# Design review: an antibody Fv against a phage integrase SAM-like domain

The surface covered by this binder is a run of helix with a loop at either end. It is rich in lysine, with a few acidic side chains and a tyrosine-lined patch among the positive charges. A binder here has to answer charge with charge in some places and offer rings or greasy side chains in others.

The target is the phage integrase SAM-like domain-containing protein from Limosilactobacillus reuteri, possibly one domain of it. Everything said here about structure and binding was modelled by computer; none of it was measured in a laboratory.

Target sequence: MVQVGKKRAIKFWKYYKEWYETYKYGDVRDVTYQRYILTGKQIKKLAPDLMLDKITRADIQKLINAYGQTHEKVTVRNFYRLLEAPIRDAVYEGWISRDPCYKIRITSQVRRKRNLRNG

The binder is an antibody Fv with a heavy chain (HC) and a light chain (LC), each numbered sequentially from its first residue.

Starting design: VH: QVQLQESGAEVMKPGASVKISCKATGYILRMFDTEWMKQRPGGGLEYIGEIENSDGETYYNEKFKGKATFTADTSSNTAYMQLSSLTSEDSAVYYCARSGVGLGYWGQGTTLTVSS VL: DIELTQSPATLSVTPGDSVSLSCRASQSDSNLVHWYQQKSHEPPRLLIKYNSIPLSGIPSRFSGSGSGTDFTLSINSVETEDFGMYFCGQDDDYSHTFGGGTKLEIK

Here is the predicted structure of the unmutated complex.
């Protein structure tokens, strides 16, 4: 019997990259695909050692907090949105045993008040 | 269908440089990375490194730093590897591959012979 | 850092035999391996990913198993087109590691 859903000892950033190359290439516009690429690079930068099969809610919260050190809250929310589907897919496949995205708080330490105009 | 077409076999003298091309068809190069491998006769496969085609960022196996240099031309959908300061130890077949789950798409290989 | 040791180096069989090819990782961490077939003058062909998941179009006589440090590629009833080299490989953080290969040859 072929076993599917066994834990995968793979870096989260590498899984994220594999995921969008598999499921988003050809499925989304080029601009959206570029957002997946950039998000993957940020995961690699901020959590280079995070393993997919050991990922926890605290790990996701730390990643969000780290991203929020240098980005406004709206940008952090958009970053988080691009994590949800690949994580849910990993939970569905059994590569993550519990959904780590439960009650994640969007945080930011960046407040920028420039001459903003209604857009 | 996805294909990677490498440039043809090369015979080079010690001390020279060579540039191997890897043209992608059936997919958009900048949306994937290109990985490079070396295989000497009777030997196993060695990973040389990779280039992130979207922005040109590179990662090299320590053994090949200073030996291999990767570039990509997204307008021609082609990745390149340059090998410098060739010696007989560089005689091998060189493969490019598209990143992914395992390496599912490989070029046909480029045979490099370095002899005097 | 991870070393993959394949055994045996050569396996001589008659078509119809069933065989097992071994790949052993140097570390006991959770490892996942991929299996490749390489025929003379051809690039490697990915057969099995993540120990046991065959790629689309791979004959059902090929199967993979194993965990930890010990991984096996099984071929039930070897056919003449199966002769060639078999490599295991794995992706880790910043590199790929390949085993030395097992040559499957006709007895």
């Amino acid at each position: 019997m072929v076993q599917v859903g066994k834990k995968r000892a793979i870096k989260f950033w590498k899984y994220y990259k594999e995921w969008y190359e598999t499921y988003k290439y050809g499925d989304v516009r080029d601009v959206t695909y570029q957002r997946y690429i950039l998000t993957g690079k940020q995961i690699k930068k901020l959590a280079p050692d995070l393993m997919l099969d050991k990922i926890t809610r605290a790990d996701i919260q730390k990643l969000i907090n780290a991203y929020g050190q240098t980005h406004e809250k709206v940008t952090v929310r958009n970053f988080y949105r691009l994590l949800e589907a690949p994580i849910r897919d990993a939970v569905y496949e059994g590569w993550i045993s519990r959904d780590p995205c439960y009650k994640i708080r969007i945080t930011s330490q960046v407040r920028r008040k420039r001459n903003l105009r209604n857009g | 269908q996805v294909q990677l077409q490498e440039s043809g076999a090369e015979v080079m003298k010690p001390g020279a440089s060579v540039k191997i091309s890897c043209k992608a068809t059936g997919y958009i190069l900048r949306m994937f990375d290109t990985e490079w491998m070396k295989q000497r006769p009777g030997g196993g496969l060695e990973y040389i490194g990779e280039i992130e085609n979207s922005d040109g960022e590179t990662y090299y196996n320590e053994k090949f730093k200073g030996k291999a240099t990767f570039t990509a031309d997204t307008s021609s959908n082609t990745a390149y590897m340059q090998l410098s300061s060739l010696t007989s130890e560089d005689s091998a077949v060189y493969y490019c591959a598209r990143s992914g789950v395992g390496l599912g798409y490989w070029g046909q290989g480029t045979t490099l012979t370095v002899s005097s | 850092d991870i070393e993959l040791t394949q055994s045996p180096a050569t396996l001589s069989v008659t078509p119809g035999d069933s065989v097992s090819l071994s790949c052993r990782a140097s570390q006991s961490d959770s490892n996942l391996v991929h299996w490749y077939q390489q025929k003379s003058h051809e690039p490697p062909r990915l057969l099995i990913k993540y120990n046991s998941i065959p790629l689309s179009g791979i004959p059902s006589r090929f199967s993979g198993s194993g965990s930890g440090t010990d991984f096996t590629l099984s071929i039930n009833s070897v056919e003449t087109e199966d002769f060639g080299m078999y490599f295991c490989g794995q992706d880790d953080d910043y590199s790929h590691t390949f085993g030395g290969g097992t040559k499957l040859e006709i007895k």

In the starting model, HC Tyr27, Met31 and Phe32 lay against target Tyr25, while HC Asp33, Glu52 and Asp55 paired with target lysines. HC Ser99 and Val101 faced the acidic residues Glu21 and Glu18. The light chain covered the loop near Arg8 and Lys11, and also reached Lys14 and Lys44. This was the first working design.

## Step 1: HC Y27R + S99T

HC Tyr27, in CDR-H1, packed on target Tyr25. HC Ser99, in CDR-H3, hydrogen-bonded to target Glu21. The mutations put a charged arginine at the first position and a slightly bulkier hydroxyl residue at the second.

The double mutant was far less likely to bind, by the model, and the working design stayed as it was. Neither new side chain held a steady contact with the target, and HC Ile28 and Phe32 also lost their contacts with Tyr25. Losing an aromatic ring beside Tyr25 probably hurt, but the pair was not separated.

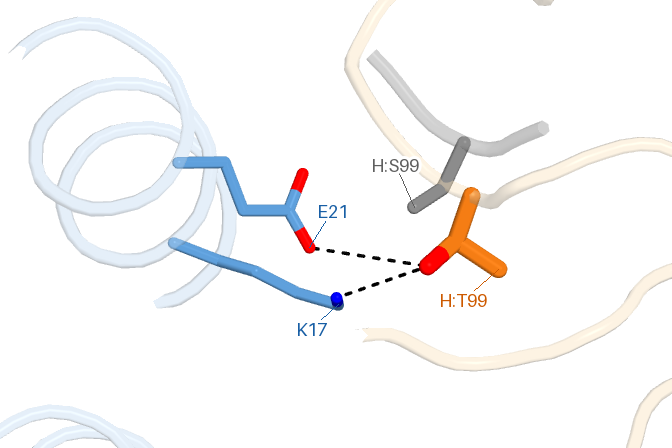
HC S99T near target Lys17 and Glu21, with the old side chain in gray, the new one in orange and the target's residues in blue. Only one of the repeated predictions is pictured each time, with dashes for its possible hydrogen bonds; some don't hold up in repeat predictions, and the text doesn't count them.

## Step 2: HC F32L + D55N

HC Phe32 packed on target Glu21 and Tyr25 from CDR-H1. HC Asp55, in CDR-H2, formed a salt bridge with target Lys41. Leucine kept the first position greasy but removed its ring; asparagine kept roughly the shape of aspartate but removed its charge.

This version was predicted to bind far worse, and it was not carried forward. The model did not settle on a reliable placement, so no new contacts can be read. Loss of the ring, the charge or both may be responsible.

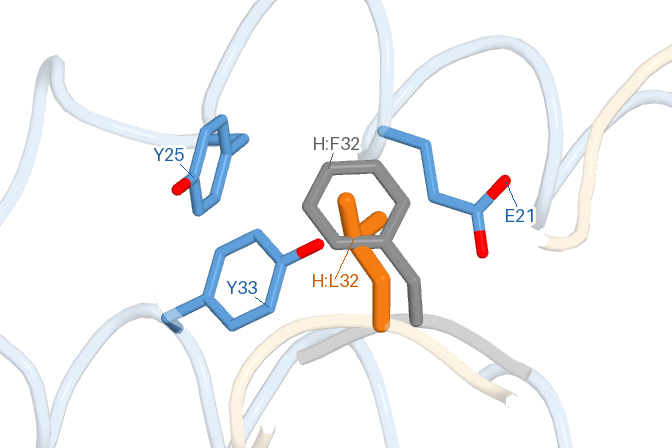
HC F32L near target Glu21, Tyr25 and Tyr33.

## Step 3: LC Y50R

LC Tyr50, in CDR-L2, packed on target Arg8 and hydrogen-bonded to both Arg8 and Glu18. The mutation replaced this neutral aromatic residue with a long, positively charged one.

It ranked far lower than the working design, which was kept. Again the model gave no dependable position for the binder. A plausible reason is that a second positive charge was unwelcome close to Arg8, even with Glu18 nearby.

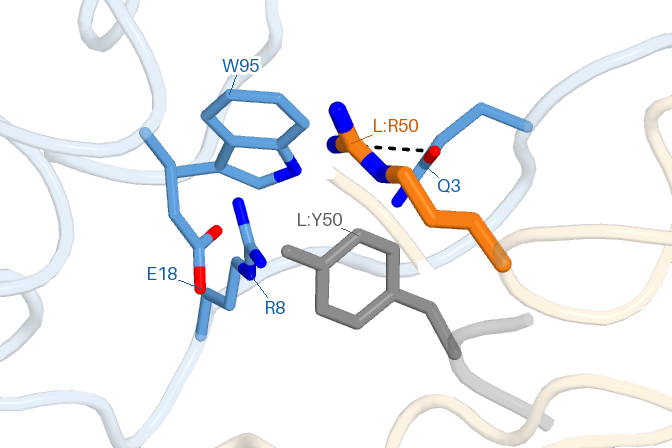
LC Y50R near target Gln3, Arg8, Glu18 and Trp95.

## Step 4: HC Y59F

HC Tyr59 sat in CDR-H2 without a steady contact to the target. The mutation removed only its hydroxyl group.

The model ranked the two versions about level, so the working design did not change. Phe59 made no steady contact either. The hydrogen bond from HC Ser99 to target Glu21 disappeared, yet the ranking hardly moved, which suggests that this bond contributed little.

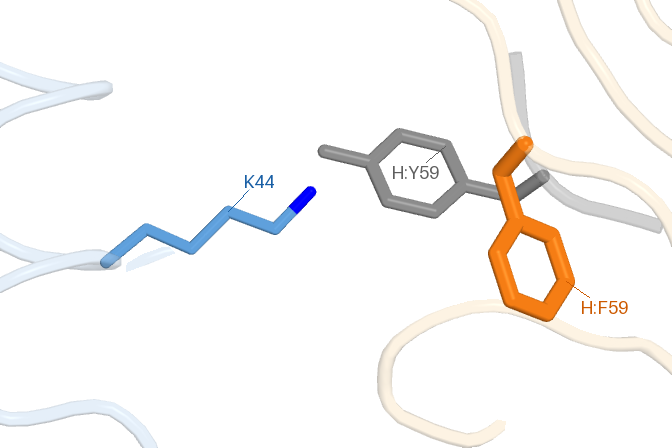
HC Y59F near target Lys44.

## Step 5: HC S99Y

HC Ser99 was changed again, this time alone. In the working design it hydrogen-bonded to target Glu21; tyrosine brought a large aromatic ring in place of a small polar side chain.

The predicted binding was essentially unchanged, and Ser99 was retained. Tyr99 packed on target Lys17 instead of bonding to Glu21. One modest contact seems to have been traded for another.

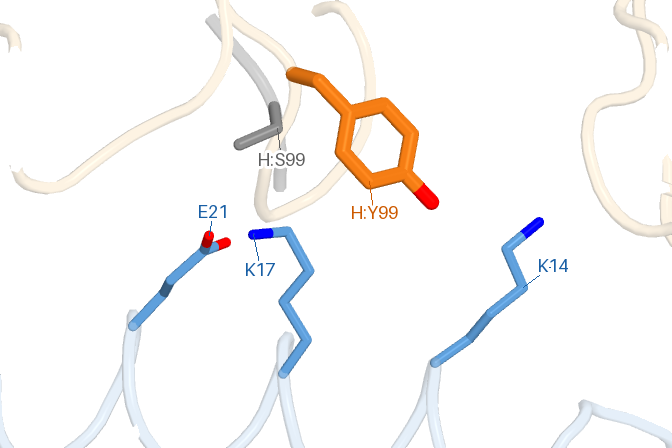
HC S99Y near target Lys14, Lys17 and Glu21.

## Step 6: HC D55E

HC Asp55 held its salt bridge with target Lys41. Glutamate preserved the negative charge on a side chain one carbon longer.

Even so, the mutant was far less likely to bind, by the model, and Asp55 stayed. The salt bridge to Lys41 was still present, and HC Glu52 additionally packed on that lysine. The contacts therefore do not explain the drop; the extra length may fit poorly.

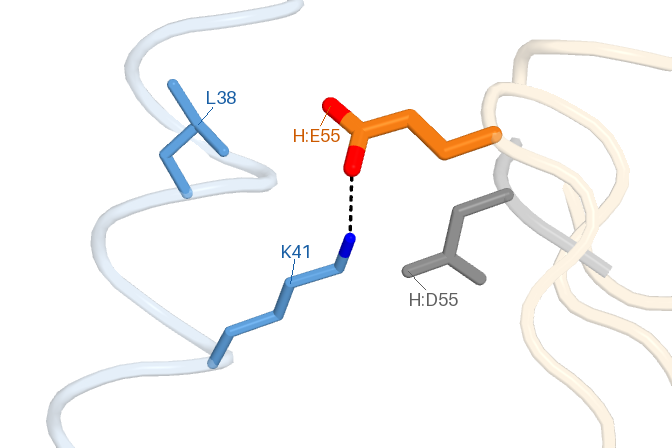
HC D55E near target Leu38 and Lys41.

## Step 7: HC V101F + LC L32S

HC Val101, in CDR-H3, packed on target Glu18. LC Leu32, in CDR-L1, made only slight contact with target Ala9. One mutation enlarged a greasy side chain; the other exchanged a greasy one for a small hydroxyl.

The pair was predicted to bind better, and both mutations entered the working design. Phe101 packed on Trp13, Lys14, Lys17 and Glu18 of the target, while LC Ser32 hydrogen-bonded to Lys14. LC Asp92 gained a salt bridge with Lys11, whereas HC Ser99 lost its bond to Glu21 and LC Tyr50 its packing on Arg8. The broader ring and the new polar contact both look helpful, but their shares cannot be told apart.

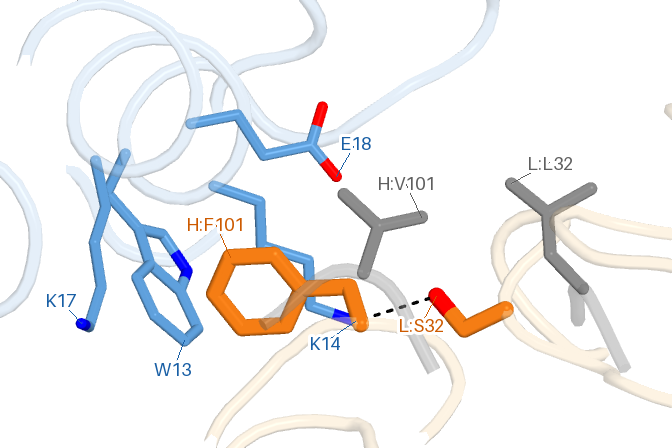
HC V101F and LC L32S near target Trp13, Lys14, Lys17 and Glu18, with the old binder laid onto the new pose.

## Step 8: HC M31F + S54F

HC Met31 packed on target Tyr25, Asp30 and Tyr33, and its backbone hydrogen-bonded to Tyr33. HC Ser54 made slight contact with target Gln34 and Ile37. Both mutations introduced phenylalanine.

The ranking was about the same, so neither was adopted. Phe31 extended its packing to Gln34 and Ile37, and Phe54 packed on Gln34, Ile37 and Leu38. Meanwhile, salt bridges from HC Arg30 to target Asp30 and from LC Asp92 to Lys11 were lost, as was the LC Ser32 bond to Lys14. The added greasy contact may have been offset by these polar losses.

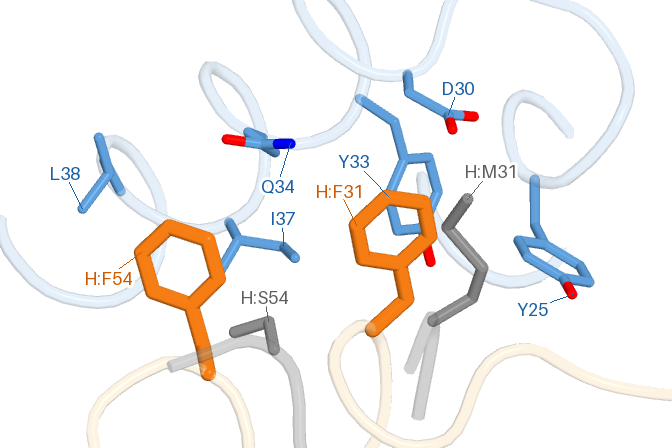
HC M31F and S54F near target Tyr25, Asp30, Tyr33, Gln34, Ile37 and Leu38.

## Step 9: HC E52D + LC D91T

HC Glu52 formed a salt bridge with target Lys41. LC Asp91, in CDR-L3, met target Lys14 with both a backbone hydrogen bond and a salt bridge. The mutations shortened the first acid and removed the charge of the second.

Together they ranked lower, and the working design stood. HC Asp52 kept its salt bridge, but LC Thr91 retained only the backbone bond. HC Phe101 also lost its packing on Trp13, Lys14 and Lys17. Losing a negative charge opposite Lys14 is a likely contributor, though not an isolated one.

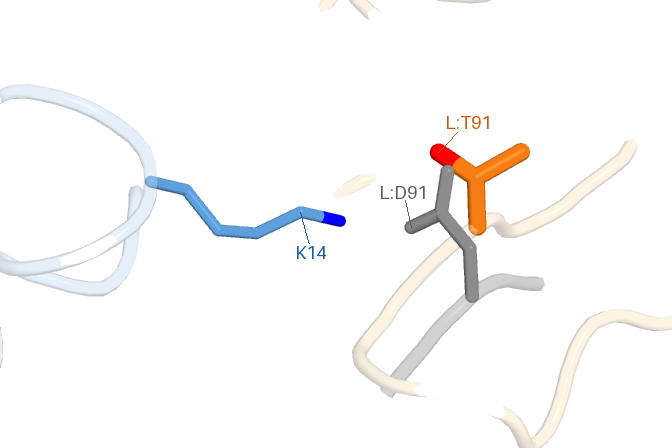
LC D91T near target Lys14.

## Step 10: LC N31T

LC Asn31, in CDR-L1, packed on target Ala9 and hydrogen-bonded to that residue's backbone. Threonine offered a smaller polar side chain.

The model expected weaker binding, and Asn31 was kept. Thr31 had only a glancing contact with Ala9, and LC Ser32 lost its hydrogen bond to Lys14. Threonine apparently could not replace the polar contact made by asparagine.

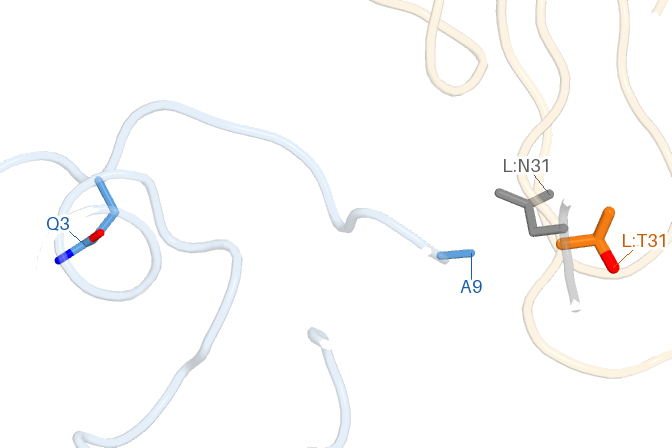
LC N31T near target Gln3 and Ala9.

## Step 11: HC F101H

HC Phe101, carried forward from Step 7, packed on target Trp13, Lys14, Lys17 and Glu18. Histidine kept a ring but made it smaller and polar.

This mutant was more likely to bind, by the model, and His101 joined the working design. It packed on Glu18 alone, but added a hydrogen bond to Glu21 and a backbone hydrogen bond to Glu18. A salt bridge between LC Lys49 and Glu18 was lost. A polar ring probably suits these acidic neighbors better than a purely greasy one.

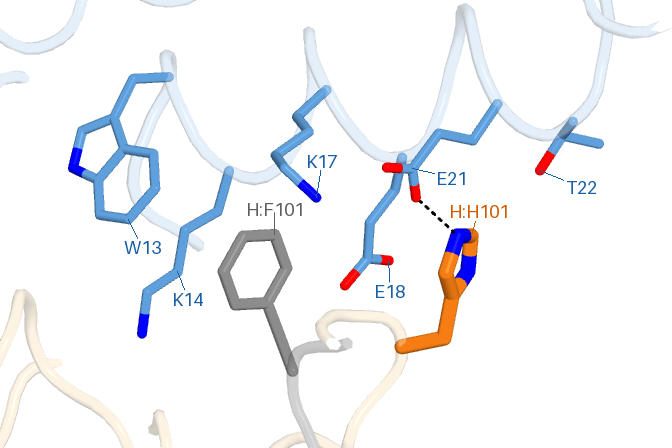
HC F101H near target Trp13, Lys14, Lys17, Glu18, Glu21 and Thr22.

## Step 12: LC N31M + D92F

LC Asn31 now packed on target Ala9, and LC Asp92, in CDR-L3, formed a salt bridge with target Lys11. Both mutations replaced polar side chains with larger, greasier ones.

The double mutant ranked higher, and both changes were carried forward. Phe92 packed on Lys11 and Met51, while Met31 had little contact with Ala9. LC Ser32 gained a hydrogen bond to the backbone of Ala9, and HC Glu52 a salt bridge with Lys44; LC Ser30 no longer packed on Met51. Phe92 meeting greasy Met51 is the likelier source of the gain, but the mutations were not tested apart.

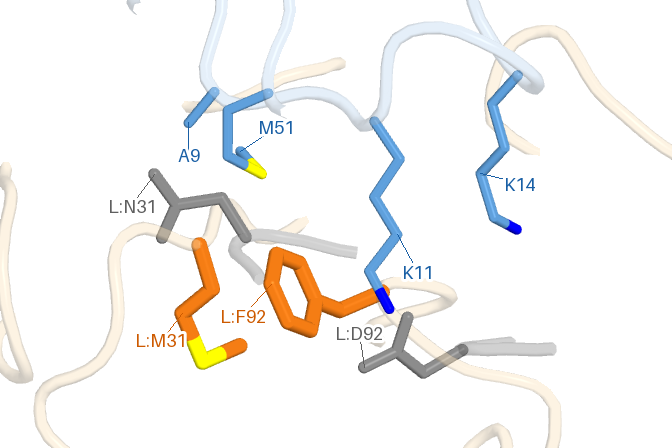
LC N31M and D92F near target Ala9, Lys11, Lys14 and Met51.

## Step 13: LC Y50K + F92Y

LC Tyr50 packed on target Ile10 and Glu18 and hydrogen-bonded to Glu18. LC Phe92 packed on Lys11 and Met51. The mutations put a positive charge at position 50 and added a hydroxyl to the ring at 92.

The result was predicted to bind far worse, and the working design was unchanged. The binder shifted on the target: Lys50 packed on Glu21 and Tyr92 on Lys14. Contacts made by HC Ile28, Arg30 and Met31 were lost as well. Removing the neutral ring at position 50 may have loosened this edge, though Tyr92 could share the blame.

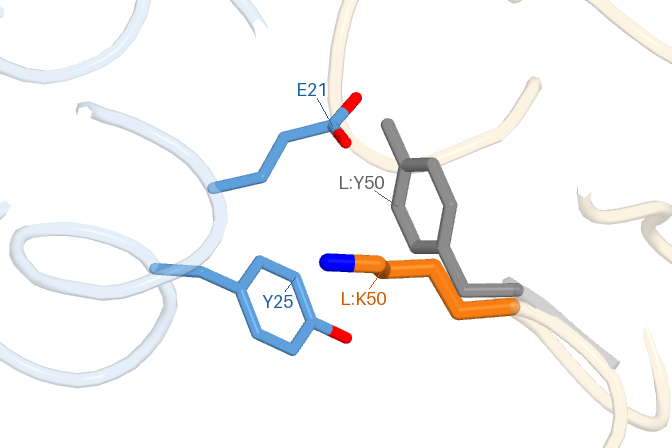
LC Y50K near target Glu21 and Tyr25, with the old binder laid onto the new pose.

## Step 14: HC H101R + LC S30G

HC His101 packed on target Glu18, formed a backbone hydrogen bond to it and hydrogen-bonded to Glu21. LC Ser30, in CDR-L1, hydrogen-bonded to target Lys54. Arginine brought a longer, charged side chain; glycine removed the serine's side chain altogether.

The pair ranked far lower, and neither mutation was kept. Arg101 still packed on Glu18 but bonded to Thr22 rather than Glu21, and Gly30 only grazed Ala9 and Met51. The lost polar contacts fit the direction of the result, but do not clearly account for its size.

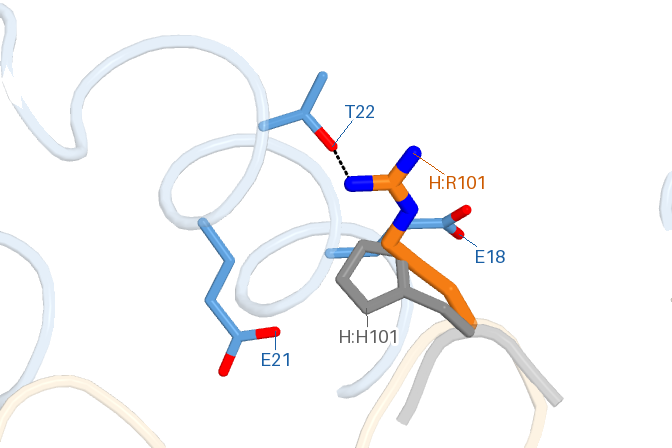
HC H101R near target Glu18, Glu21 and Thr22.

## The final design

The best design was the one reached at Step 12. It differs from the start by HC V101H and LC N31M + L32S + D92F, and it ranked far higher than the start, with a confidently predicted interface.

Final design: VH: QVQLQESGAEVMKPGASVKISCKATGYILRMFDTEWMKQRPGGGLEYIGEIENSDGETYYNEKFKGKATFTADTSSNTAYMQLSSLTSEDSAVYYCARSGHGLGYWGQGTTLTVSS VL: DIELTQSPATLSVTPGDSVSLSCRASQSDSMSVHWYQQKSHEPPRLLIKYNSIPLSGIPSRFSGSGSGTDFTLSINSVETEDFGMYFCGQDFDYSHTFGGGTKLEIK

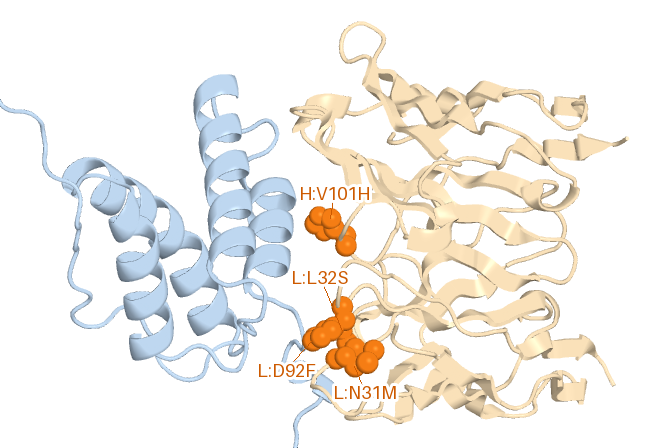
The whole final complex, with the target in pale blue, the binder in pale orange and the side chains that differ from the start as orange spheres.

## What this target wants from a binder

The predictions favor an aromatic and greasy CDR-H1 against target Tyr25 and Tyr33, built from HC Tyr27, Met31 and Phe32. Arginine at 27 and leucine at 32 each appeared in a much poorer design, though always with a second mutation. Phenylalanine at 31 brought no predicted gain when paired with S54F.

They also favor acids facing the lysines: HC Asp33 for Lys17, and HC Glu52, Asp55 and Glu57 for Lys41, with Glu52 also reaching Lys44. Position 55 is exacting, since even glutamate alone ranked far lower. Charge is not enough there; length appears to matter too.

At HC position 101, beside Glu18 and Glu21, histidine is the favored choice. It outranked phenylalanine in a direct comparison, while arginine fared badly alongside S30G. HC Ser99 looks more forgiving, as tyrosine was tolerated there.

On the light chain, the model favors a neutral tyrosine at position 50; arginine alone and lysine in a pair both fell far behind. Phenylalanine at 92 suits Lys11 and Met51, and serine at 32 can reach the Ala9 backbone, though each arrived with a partner. The value of Met31 itself remains unclear. Avoid placing positive charge at LC 50, and do not assume that a preserved salt bridge means preserved binding.